The target is a helix-turn-helix transcriptional regulator from Larkinella, possibly just one domain of it: MNPFQSVAVRDHTVLKLWGQIEQNIDNPDLSVTDLLESAAMSRTNLYRRLTAKTGMSATAFIRYVRLTKARDLLLDQTDLTISEIAFSVGFNSLSYFTKRFTEVFGVCPRRYQETHELKPLSEHPFKFLEHALKG

The starting binder is a nanobody: QVQLVESGGGLVQAGGSLRLSCAASGSDVSIILQGWYRQAPGKQRELVATILRRGITNYADSVKGRFTISRDNAKNTVYLQMNSLKPEDTAVYYCRHLVLRGARFEIYWGQGTQVTVSS

Structure prediction before any mutation:
């Protein structure tokens, strides 16, 4: 689920960027330039809007979208290996995926698949979204 | 809908070769990952080989150096070239595709093709 669709956090630009990333999610070369073209925005305006609304750089935002989709796949598609999931959402290495997934969600992908529970860290860059996502 | 049809299975002597094909039919879709899996009697289904849309391949250790996954995008077909076959390779071989429709991932399986390797 896209956490930026809730009424409390909704932003048209963030939702548009999220959808754009999802439609090209497996391309590891998806870049800030691709987002600028889609949003029809200057680099300065995109960065300001994205930081203000999400607290993330464009690179971190792309990674967050990928990690969120991977989180869903780990439970929905048990026929896929963790490596297959990581590469299918645009990562180039299982170890890097595991590191970033654990950083965001507080548990490694295999543990999440086993327990269906997350332990998000309080100093995580997405912490101000945690309250809205619990709702 | 996407339909996957495997072909190329059969009976072969140890040391021989077979080439499996998996033809995909249906609507125009974005295929993210294509793979071959196998299931021997009494065993769990296991990954054999996968290929990503960008061409990165992965192989099970038991088949490295003997099996090669490839594809022909013009024919919408993925292949598994199996060389130096062993009785342990006897199994039903399935192709599986992970596709992206809009923002949703979908998995499609073929019905399987039998490979039997006699000693």
């Amino acid at each position: 689920m896209n956490p930026f669709q809730s009424v409390a956090v909704r932003d048209h630009t963030v939702l548009k960027l999220w959808g754009q990333i999802e439609q090209n999610i497996d391309n590891p070369d998806l870049s800030v330039t691709d987002l600028l073209e889609s949003a029809a925005m200057s680099r300065t305006n995109l960065y300001r809007r994205l930081t203000a609304k999400t607290g993330m750089s464009a690179t971190a935002f792309i990674r967050y979208v990928r990690l969120t989709k991977a989180r869903d796949l780990l439970l929905d598609q048990t026929d896929l290996t963790i490596s297959e999931i990581a590469f299918s959402v645009g990562f180039n290495s299982l170890s890097y995926f595991t590191k970033r997934f654990t950083e965001v969600f507080g548990v490694c992908p295999r543990r999440y698949q086993e327990t269906h529970e997350l332990k998000p860290l309080s100093e995580h860059p997405f912490k101000f979204l945690e309250h809205a996502l619990k709702g | 809908q996407v339909q996957l049809v495997e072909s190329g299975g059969g009976l072969v002597q140890a040391g021989g070769s077979l080439r499996l094909s998996c033809a995909a039919s249906g609507s125009d879709v974005s295929i993210i990952l294509q793979g071959w899996y196998r299931q021997a009697p009494g065993k769990q289904r296991e990954l054999v080989a996968t290929i990503l849309r960008r061409g990165i391949t992965n192989y099970a250790d038991s088949v490295k150096g003997r099996f090669t996954i490839s594809r022909d995008n013009a024919k919408n077909t993925v292949y598994l070239q199996m060389n130096s076959l062993k009785p342990e390779d006897t199994a039903v071989y399935y192709c599986r595709h992970l596709v992206l429709r809009g923002a949703r991932f979908e998995i499609y399986w073929g019905q399987g093709t039998q490979v039997t390797v006699s000693s």

The site combines the target's stretch from Glu22 to Pro28 with a second region running from Lys69 to Val89. It offers acidic side chains (Asp26, Asp79, Glu84) alongside hydrophobic ones (Ile25, Leu73, Leu80, Phe87, Val89). At the start, the nanobody's Arg53 forms a salt bridge with target Asp26, its Arg96 forms another with Glu84, and its Phe105 lies among Ile25, Lys69, Leu73, Ser88 and Val89. Numbering runs sequentially along each chain, without an antibody numbering scheme.

All structures and binding outcomes here are computational estimates, and none has been measured. Each mutant is built on and compared with the reference, meaning the best design up to that point.

## Mutant 1: A103W

A103W is predicted to weaken binding. Ala103 in CDR3 rests against target Glu22 and hydrogen-bonds to Lys69 through its backbone. Tryptophan keeps both interactions, but nearby Phe105 loses touch with target Ile25 and Ser88. The bulky indole probably disturbs how the loop sits, so Ala103 stays.

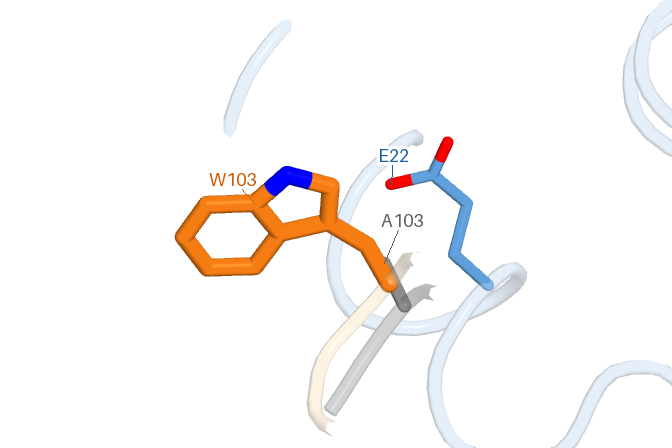
A103W beside target Glu22, with the old side chain in gray, the new one in orange and target residues in blue. Only one of the repeated predictions is pictured each time, with dashes for its possible hydrogen bonds; a bond that most other predictions lack is treated as absent in the text.

## Mutant 2: R54N/R96V/I107D

Judged against the reference, R54N/R96V/I107D confers greatly diminished predicted binding, and the complex cannot be modelled reliably. In the reference, Arg54 in CDR2 touches target Pro28. In CDR3, Arg96 engages Glu84 and the Asp79 backbone, while Ile107 lies against Gln77 and Leu80. Removing positive charges and adding a negative one may suit this acidic surface poorly, but no single substitution can be blamed.

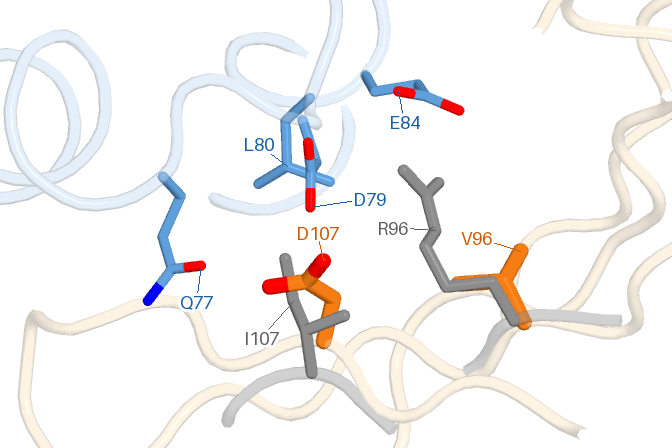
I107D and R96V laid onto the earlier design's pose, with target Gln77, Asp79, Leu80 and Glu84.

## Mutant 3: R53Y

A quick pass on R53Y suggests it badly hurts predicted binding. Arg53 in CDR2 pairs with target Asp26, and with tyrosine there no trustworthy binding geometry emerges. A neutral phenol cannot replace that charge pairing, so the salt bridge is probably an important anchor. The arginine stays.

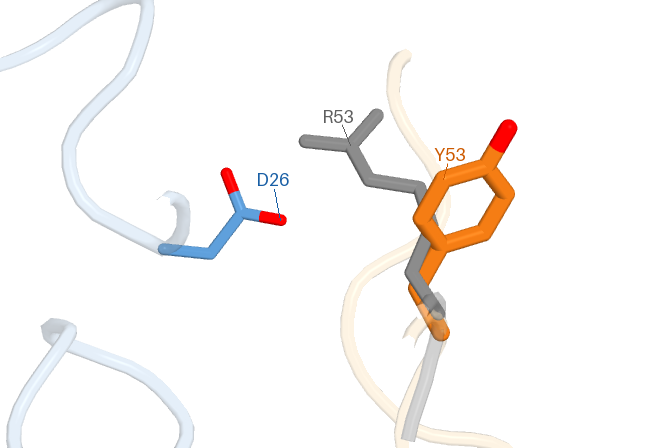
R53Y next to target Asp26.

## Mutant 4: L98Y

For L98Y, the computed call is worse. Leu98 in CDR3 contacts target Leu80, whereas tyrosine leans on Gln77. Binder Tyr37 and Arg96 lose their polar links to Glu84, and Arg96 also lets go of the Asp79 backbone. CDR2 picks up contacts, Thr50 with Glu84 and both Arg54 and Ile56 with Phe87. The larger ring seems to rearrange the interface without a net benefit.

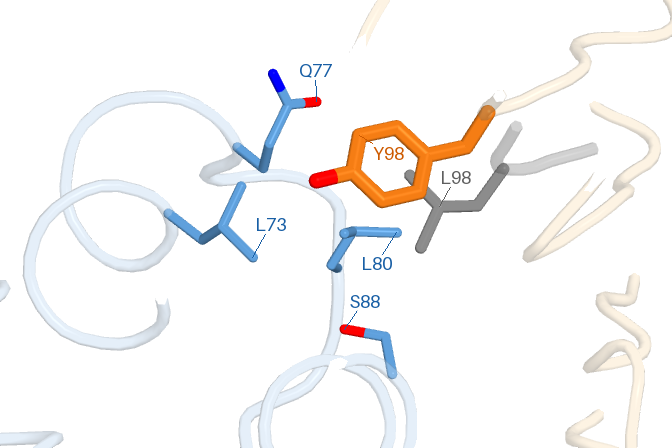
L98Y among target Leu73, Gln77, Leu80 and Ser88.

## Mutant 5: R54Y

R54Y is predicted to strengthen binding. Arg54 lies against only Pro28 of the target, while tyrosine extends across Asp26, Asn27 and Pro28. Aromatic rings stack well on proline, and the broader coverage of this loop plausibly outweighs the hydrogen bond lost between binder Trp109 and target Asp79. Tyr54 joins the reference.

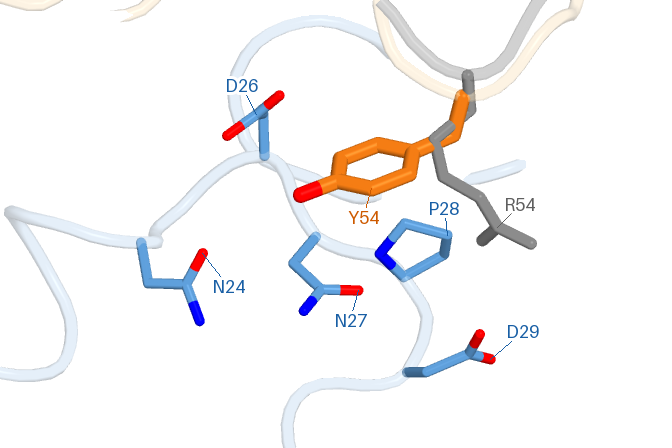
R54Y with target Asn24, Asp26, Asn27, Pro28 and Asp29.

## Mutant 6: I107T

With I107T, modelled binding appears enhanced. Ile107 makes nonpolar contact with target Gln77 and Leu80. Threonine keeps the branched shape but adds a hydroxyl that hydrogen-bonds to Gln77, a likely better match for an amide. Elsewhere, binder Leu33 reaches Leu80 and Thr50 engages Glu84.

Tyr37 and Arg96 lose the same polar links as in mutant 4, so those links appear dispensable. Thr107 is carried forward.

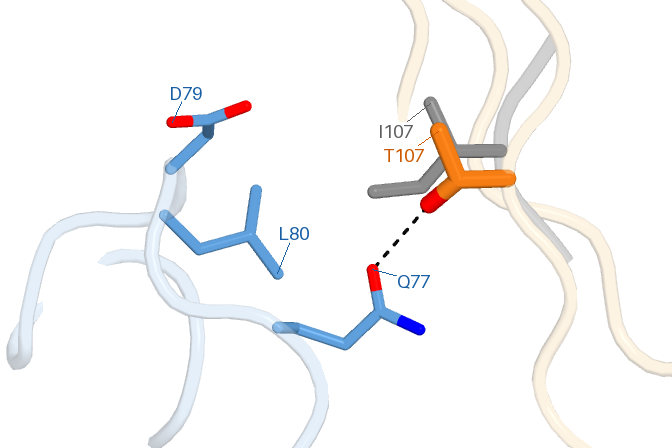
I107T with target Gln77, Asp79 and Leu80.

## Mutant 7: I32R/R53K/Y54W

I32R/R53K/Y54W is expected to weaken binding sharply, and it yields no dependable model of the complex. Ile32 in CDR1, Arg53 and Tyr54 all meet target Asp26 in the reference, with Ile32 also touching Ser88. Lysine keeps the charge and tryptophan the aromatic character, but changing everything around Asp26 at once may spoil the fit. The individual effects cannot be separated.

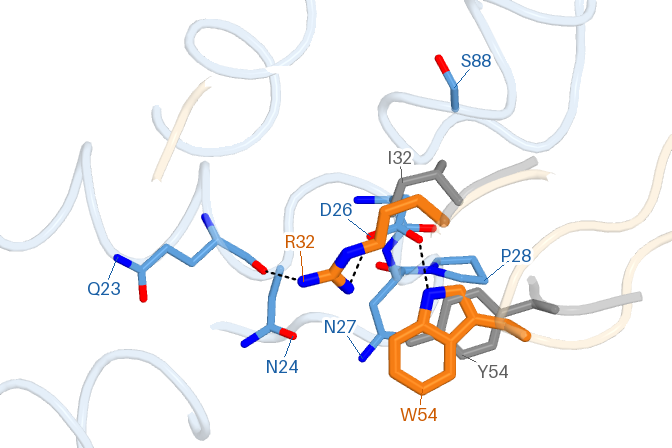
Y54W and I32R with target Gln23, Asn24, Asp26, Asn27, Pro28 and Ser88.

## Mutant 8: Y54I

Relative to the reference, Y54I confers diminished predicted binding. Isoleucine still touches target Pro28 but gives up Asp26 and Asn27. Hydrophobicity alone seems insufficient here, since a short, branched side chain cannot cover the loop as the flat tyrosine ring does.

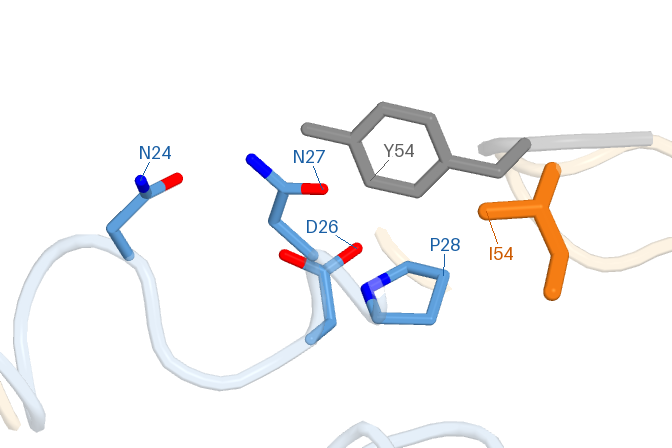
Y54I with target Asn24, Asp26, Asn27 and Pro28.

## Mutant 9: L52G

L52G seems to hurt binding in the model. Leu52 in CDR2 sits against target Phe87 and Ser88, and glycine makes no consistent contact in its place. Binder Ile32 also slips off Ser88, and Leu33 off Leu80. The leucine probably supplies nonpolar bulk that helps seat its CDR1 neighbours too.

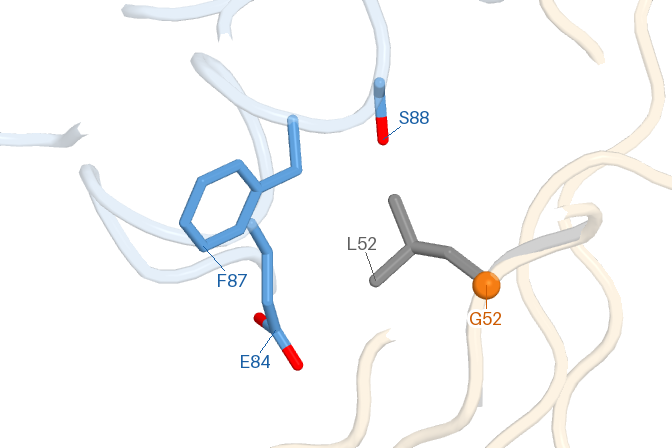
L52G with target Glu84, Phe87 and Ser88.

## Mutant 10: F105Y

The prediction for F105Y comes out worse. Tyrosine keeps the contacts Phe105 has with target Lys69 and Leu73, and it adds hydrogen bonds from its own backbone to Gln77 and from its side chain to the Ser88 backbone. However, it loses Ile25 and Val89, and binder Leu100 leaves Gln23. Accommodating the hydroxyl apparently costs more in hydrophobic contact than the new bonds repay.

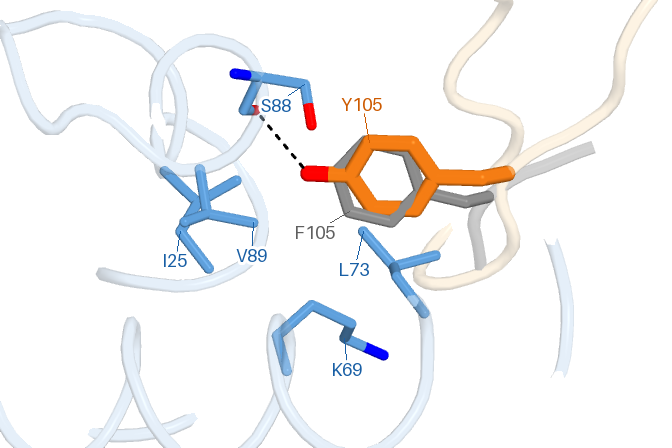
F105Y among target Ile25, Lys69, Leu73, Ser88 and Val89.

## Mutant 11: I32Q/T50Y/I56V

I32Q/T50Y/I56V is predicted to weaken binding severely, leaving the nanobody's placement uncertain. In the reference, Ile32 touches target Asp26 and Ser88, while in CDR2 Thr50 hydrogen-bonds to Glu84 and Ile56 contacts Phe87. A polar glutamine, a much larger tyrosine or a shorter valine could each disturb those contacts, and this mutant cannot tell us which does.

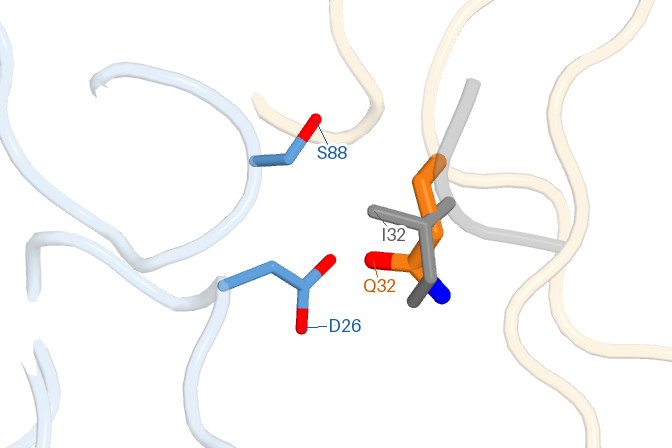
I32Q with target Asp26 and Ser88.

## Mutant 12: I32F/I56V/N58K

With I32F/I56V/N58K, computed binding appears greatly diminished, again without a credible docked arrangement. The substitutions enlarge the residue facing target Asp26 and Ser88, trim the one on Phe87, and put a positive charge at CDR2 position 58, where asparagine only grazes Glu84. Mutants 7, 11 and 12 all replace Ile32, which makes it a suspect, though it is never changed alone.

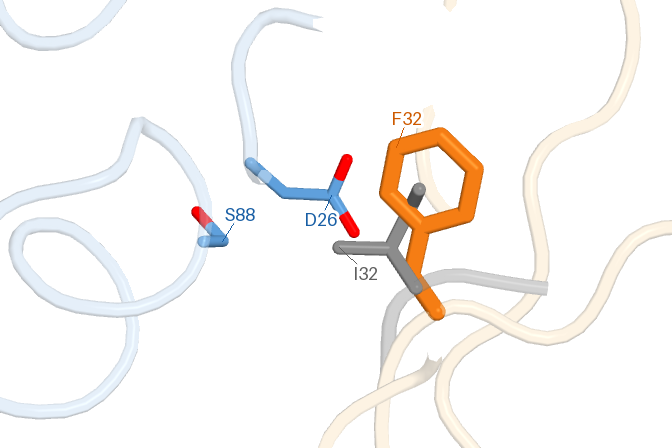
I32F with target Asp26 and Ser88.

## Mutant 13: L98Y

L98Y, now on the reference carrying Tyr54 and Thr107, is predicted to weaken binding greatly. Here Leu98 only brushes target Gln77, Leu80 and Ser88, and tyrosine makes firmer contact with Gln77 and Leu80. Yet Thr107 loses its hydrogen bond to Gln77, and the Ala103 backbone loses its bond to Lys69. As in mutant 4, the ring seems to fit only at the expense of other interactions.

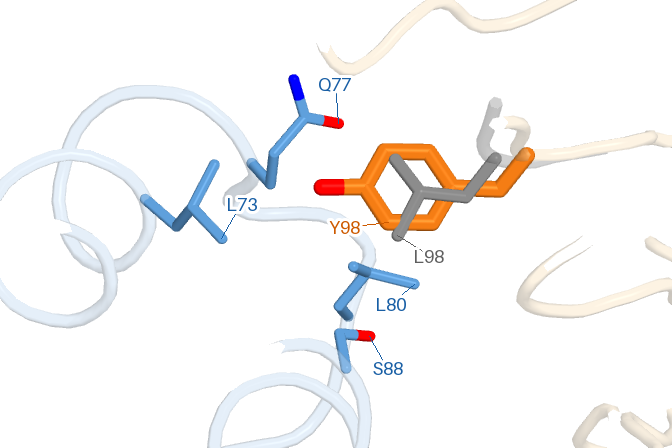
L98Y in this later background, with target Leu73, Gln77, Leu80 and Ser88.

## Mutant 14: Y54N/L98Y/T107K

Compared with the reference, Y54N/L98Y/T107K confers much poorer modelled binding. Asn54 abandons the target's Asp26 to Pro28 loop and only skims Phe87, while Tyr98 again lies on Gln77 and Leu80. Lys107 keeps a hydrogen bond to Gln77 and adds a salt bridge with Asp79. Binder Arg96 loses its contacts with Gln77 and Leu80, and Thr50 fits less closely against Glu84. Because L98Y alone gives a large predicted drop, this says little about the lysine itself.

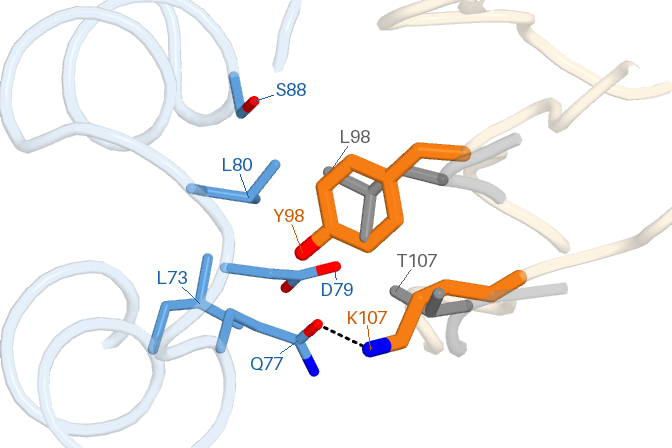
L98Y and T107K with target Leu73, Gln77, Asp79, Leu80 and Ser88.

## Mutant 15: Y54A

A computational look at Y54A suggests it hurts binding. Alanine has no lasting contact with the target, so the coverage of Asp26, Asn27 and Pro28 disappears. Together with Y54I, this suggests that the tyrosine actively contributes and that R54Y does more than remove an arginine.

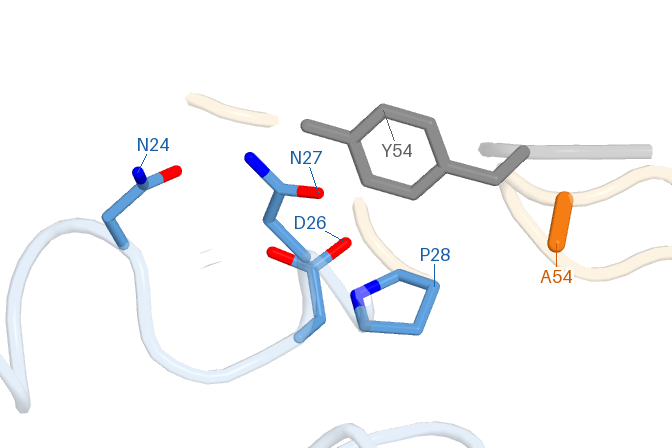
Y54A with target Asn24, Asp26, Asn27 and Pro28.

## Mutant 16: G102A

For G102A, the predicted verdict is worse. Gly102 in CDR3 makes only glancing contact with target Glu22 and Gln23. Alanine holds no stable contact, and binder Phe105 loses Ser88. These small changes hardly explain the result, although glycine may allow a backbone conformation that the loop needs.

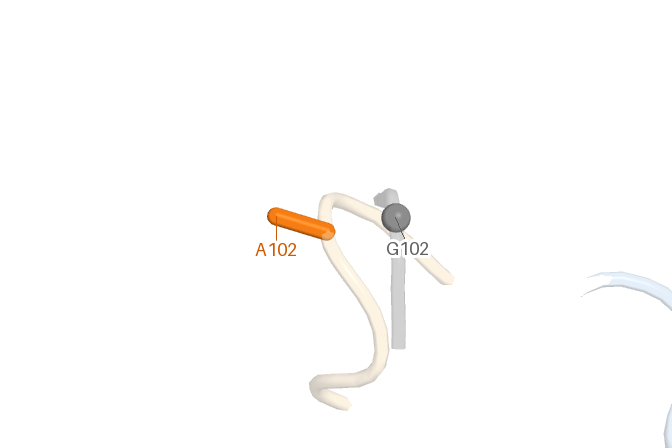
G102A, with no target residue close enough to be drawn.

## Mutant 17: L52F/I56R/N58E

L52F/I56R/N58E is predicted to strengthen binding. Phe52 contacts target Glu84 and Phe87, where leucine touched Phe87 and Ser88. Arg56 keeps the Phe87 contact that isoleucine had, and Glu58 now reaches the same ring. In the framework, Tyr37 regains its hydrogen bond to Glu84 and Leu47 meets Thr81 and Glu84, although Leu33 leaves Leu80.

An aromatic ring and long charged side chains can all lie against a phenyl group, so enclosing Phe87 more fully is a plausible explanation. The credit belongs to the set, and all three substitutions enter the reference.

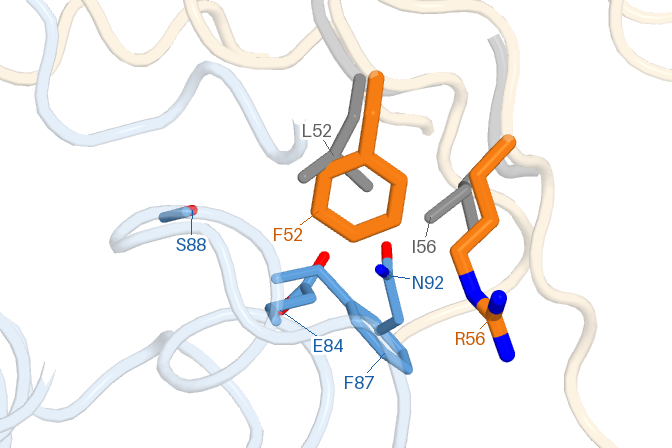
L52F and I56R with target Glu84, Phe87, Ser88 and Asn92.

## Mutant 18: A103G

With A103G, predicted binding appears essentially unaffected. Glycine loses the contact with target Glu22 but keeps the backbone hydrogen bond to Lys69, and Phe105 picks up Val89. Taken with A103W, this suggests that the position contributes mainly through its backbone and does best when small. The reference keeps Ala103.

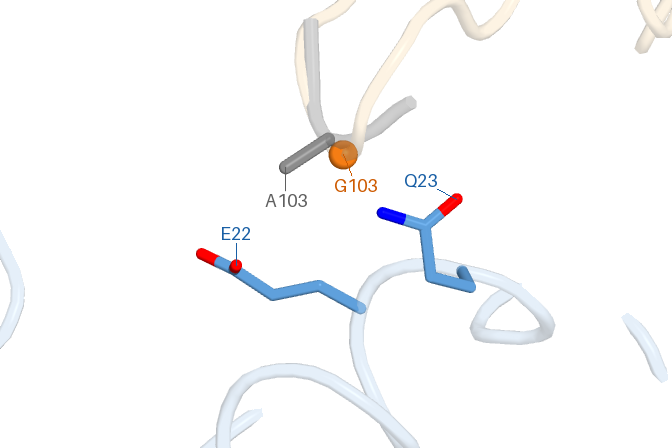
A103G with target Glu22 and Gln23.

## The resulting design

The best design overall is mutant 17, which carries L52F/R54Y/I56R/N58E/I107T. It is predicted to bind far better than the starting nanobody, and its interface is modelled with confidence.

Its sequence is: QVQLVESGGGLVQAGGSLRLSCAASGSDVSIILQGWYRQAPGKQRELVATIFRYGRTEYADSVKGRFTISRDNAKNTVYLQMNSLKPEDTAVYYCRHLVLRGARFETYWGQGTQVTVSS

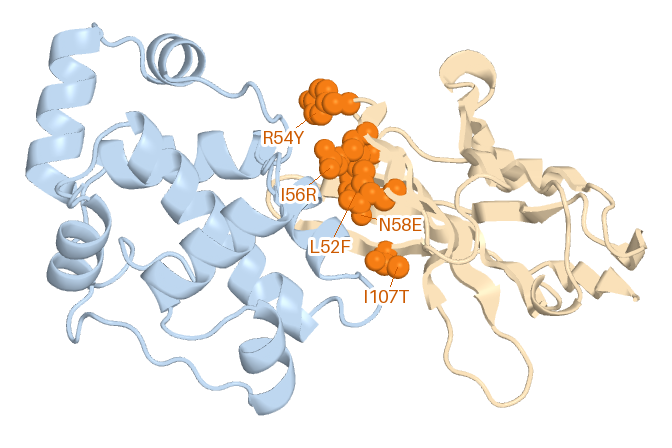
The whole final complex, with the target in pale blue, the binder in pale orange and the side chains that differ from the start as orange spheres.

## What this target wants

At the target's Asp26 to Pro28 loop, the predictions favor binder Arg53 for the salt bridge and the broad ring of Tyr54 beside it. Ile32 is prudently left alone, though the evidence comes only from combined substitutions. Around target Glu84 and Phe87, they favor bulk at binder position 52, with Phe52, Arg56 and Glu58 as a set, and Tyr37 and Thr50 supplying hydrogen bonds to Glu84.

In CDR3, they favor the nonpolar ring of Phe105 against target Ile25 and Leu73, leucine at 98 beside Leu80, and a small hydrogen-bonding threonine at 107 facing Gln77. Position 102 does best as glycine, and 103 as alanine or glycine.

The models argue against tyrosine at 53, 98 or 105, tryptophan at 103, glycine at 52, and smaller aliphatic side chains at 54. On this surface, a new contact is a poor predicted bargain when it unsettles the neighbouring ones.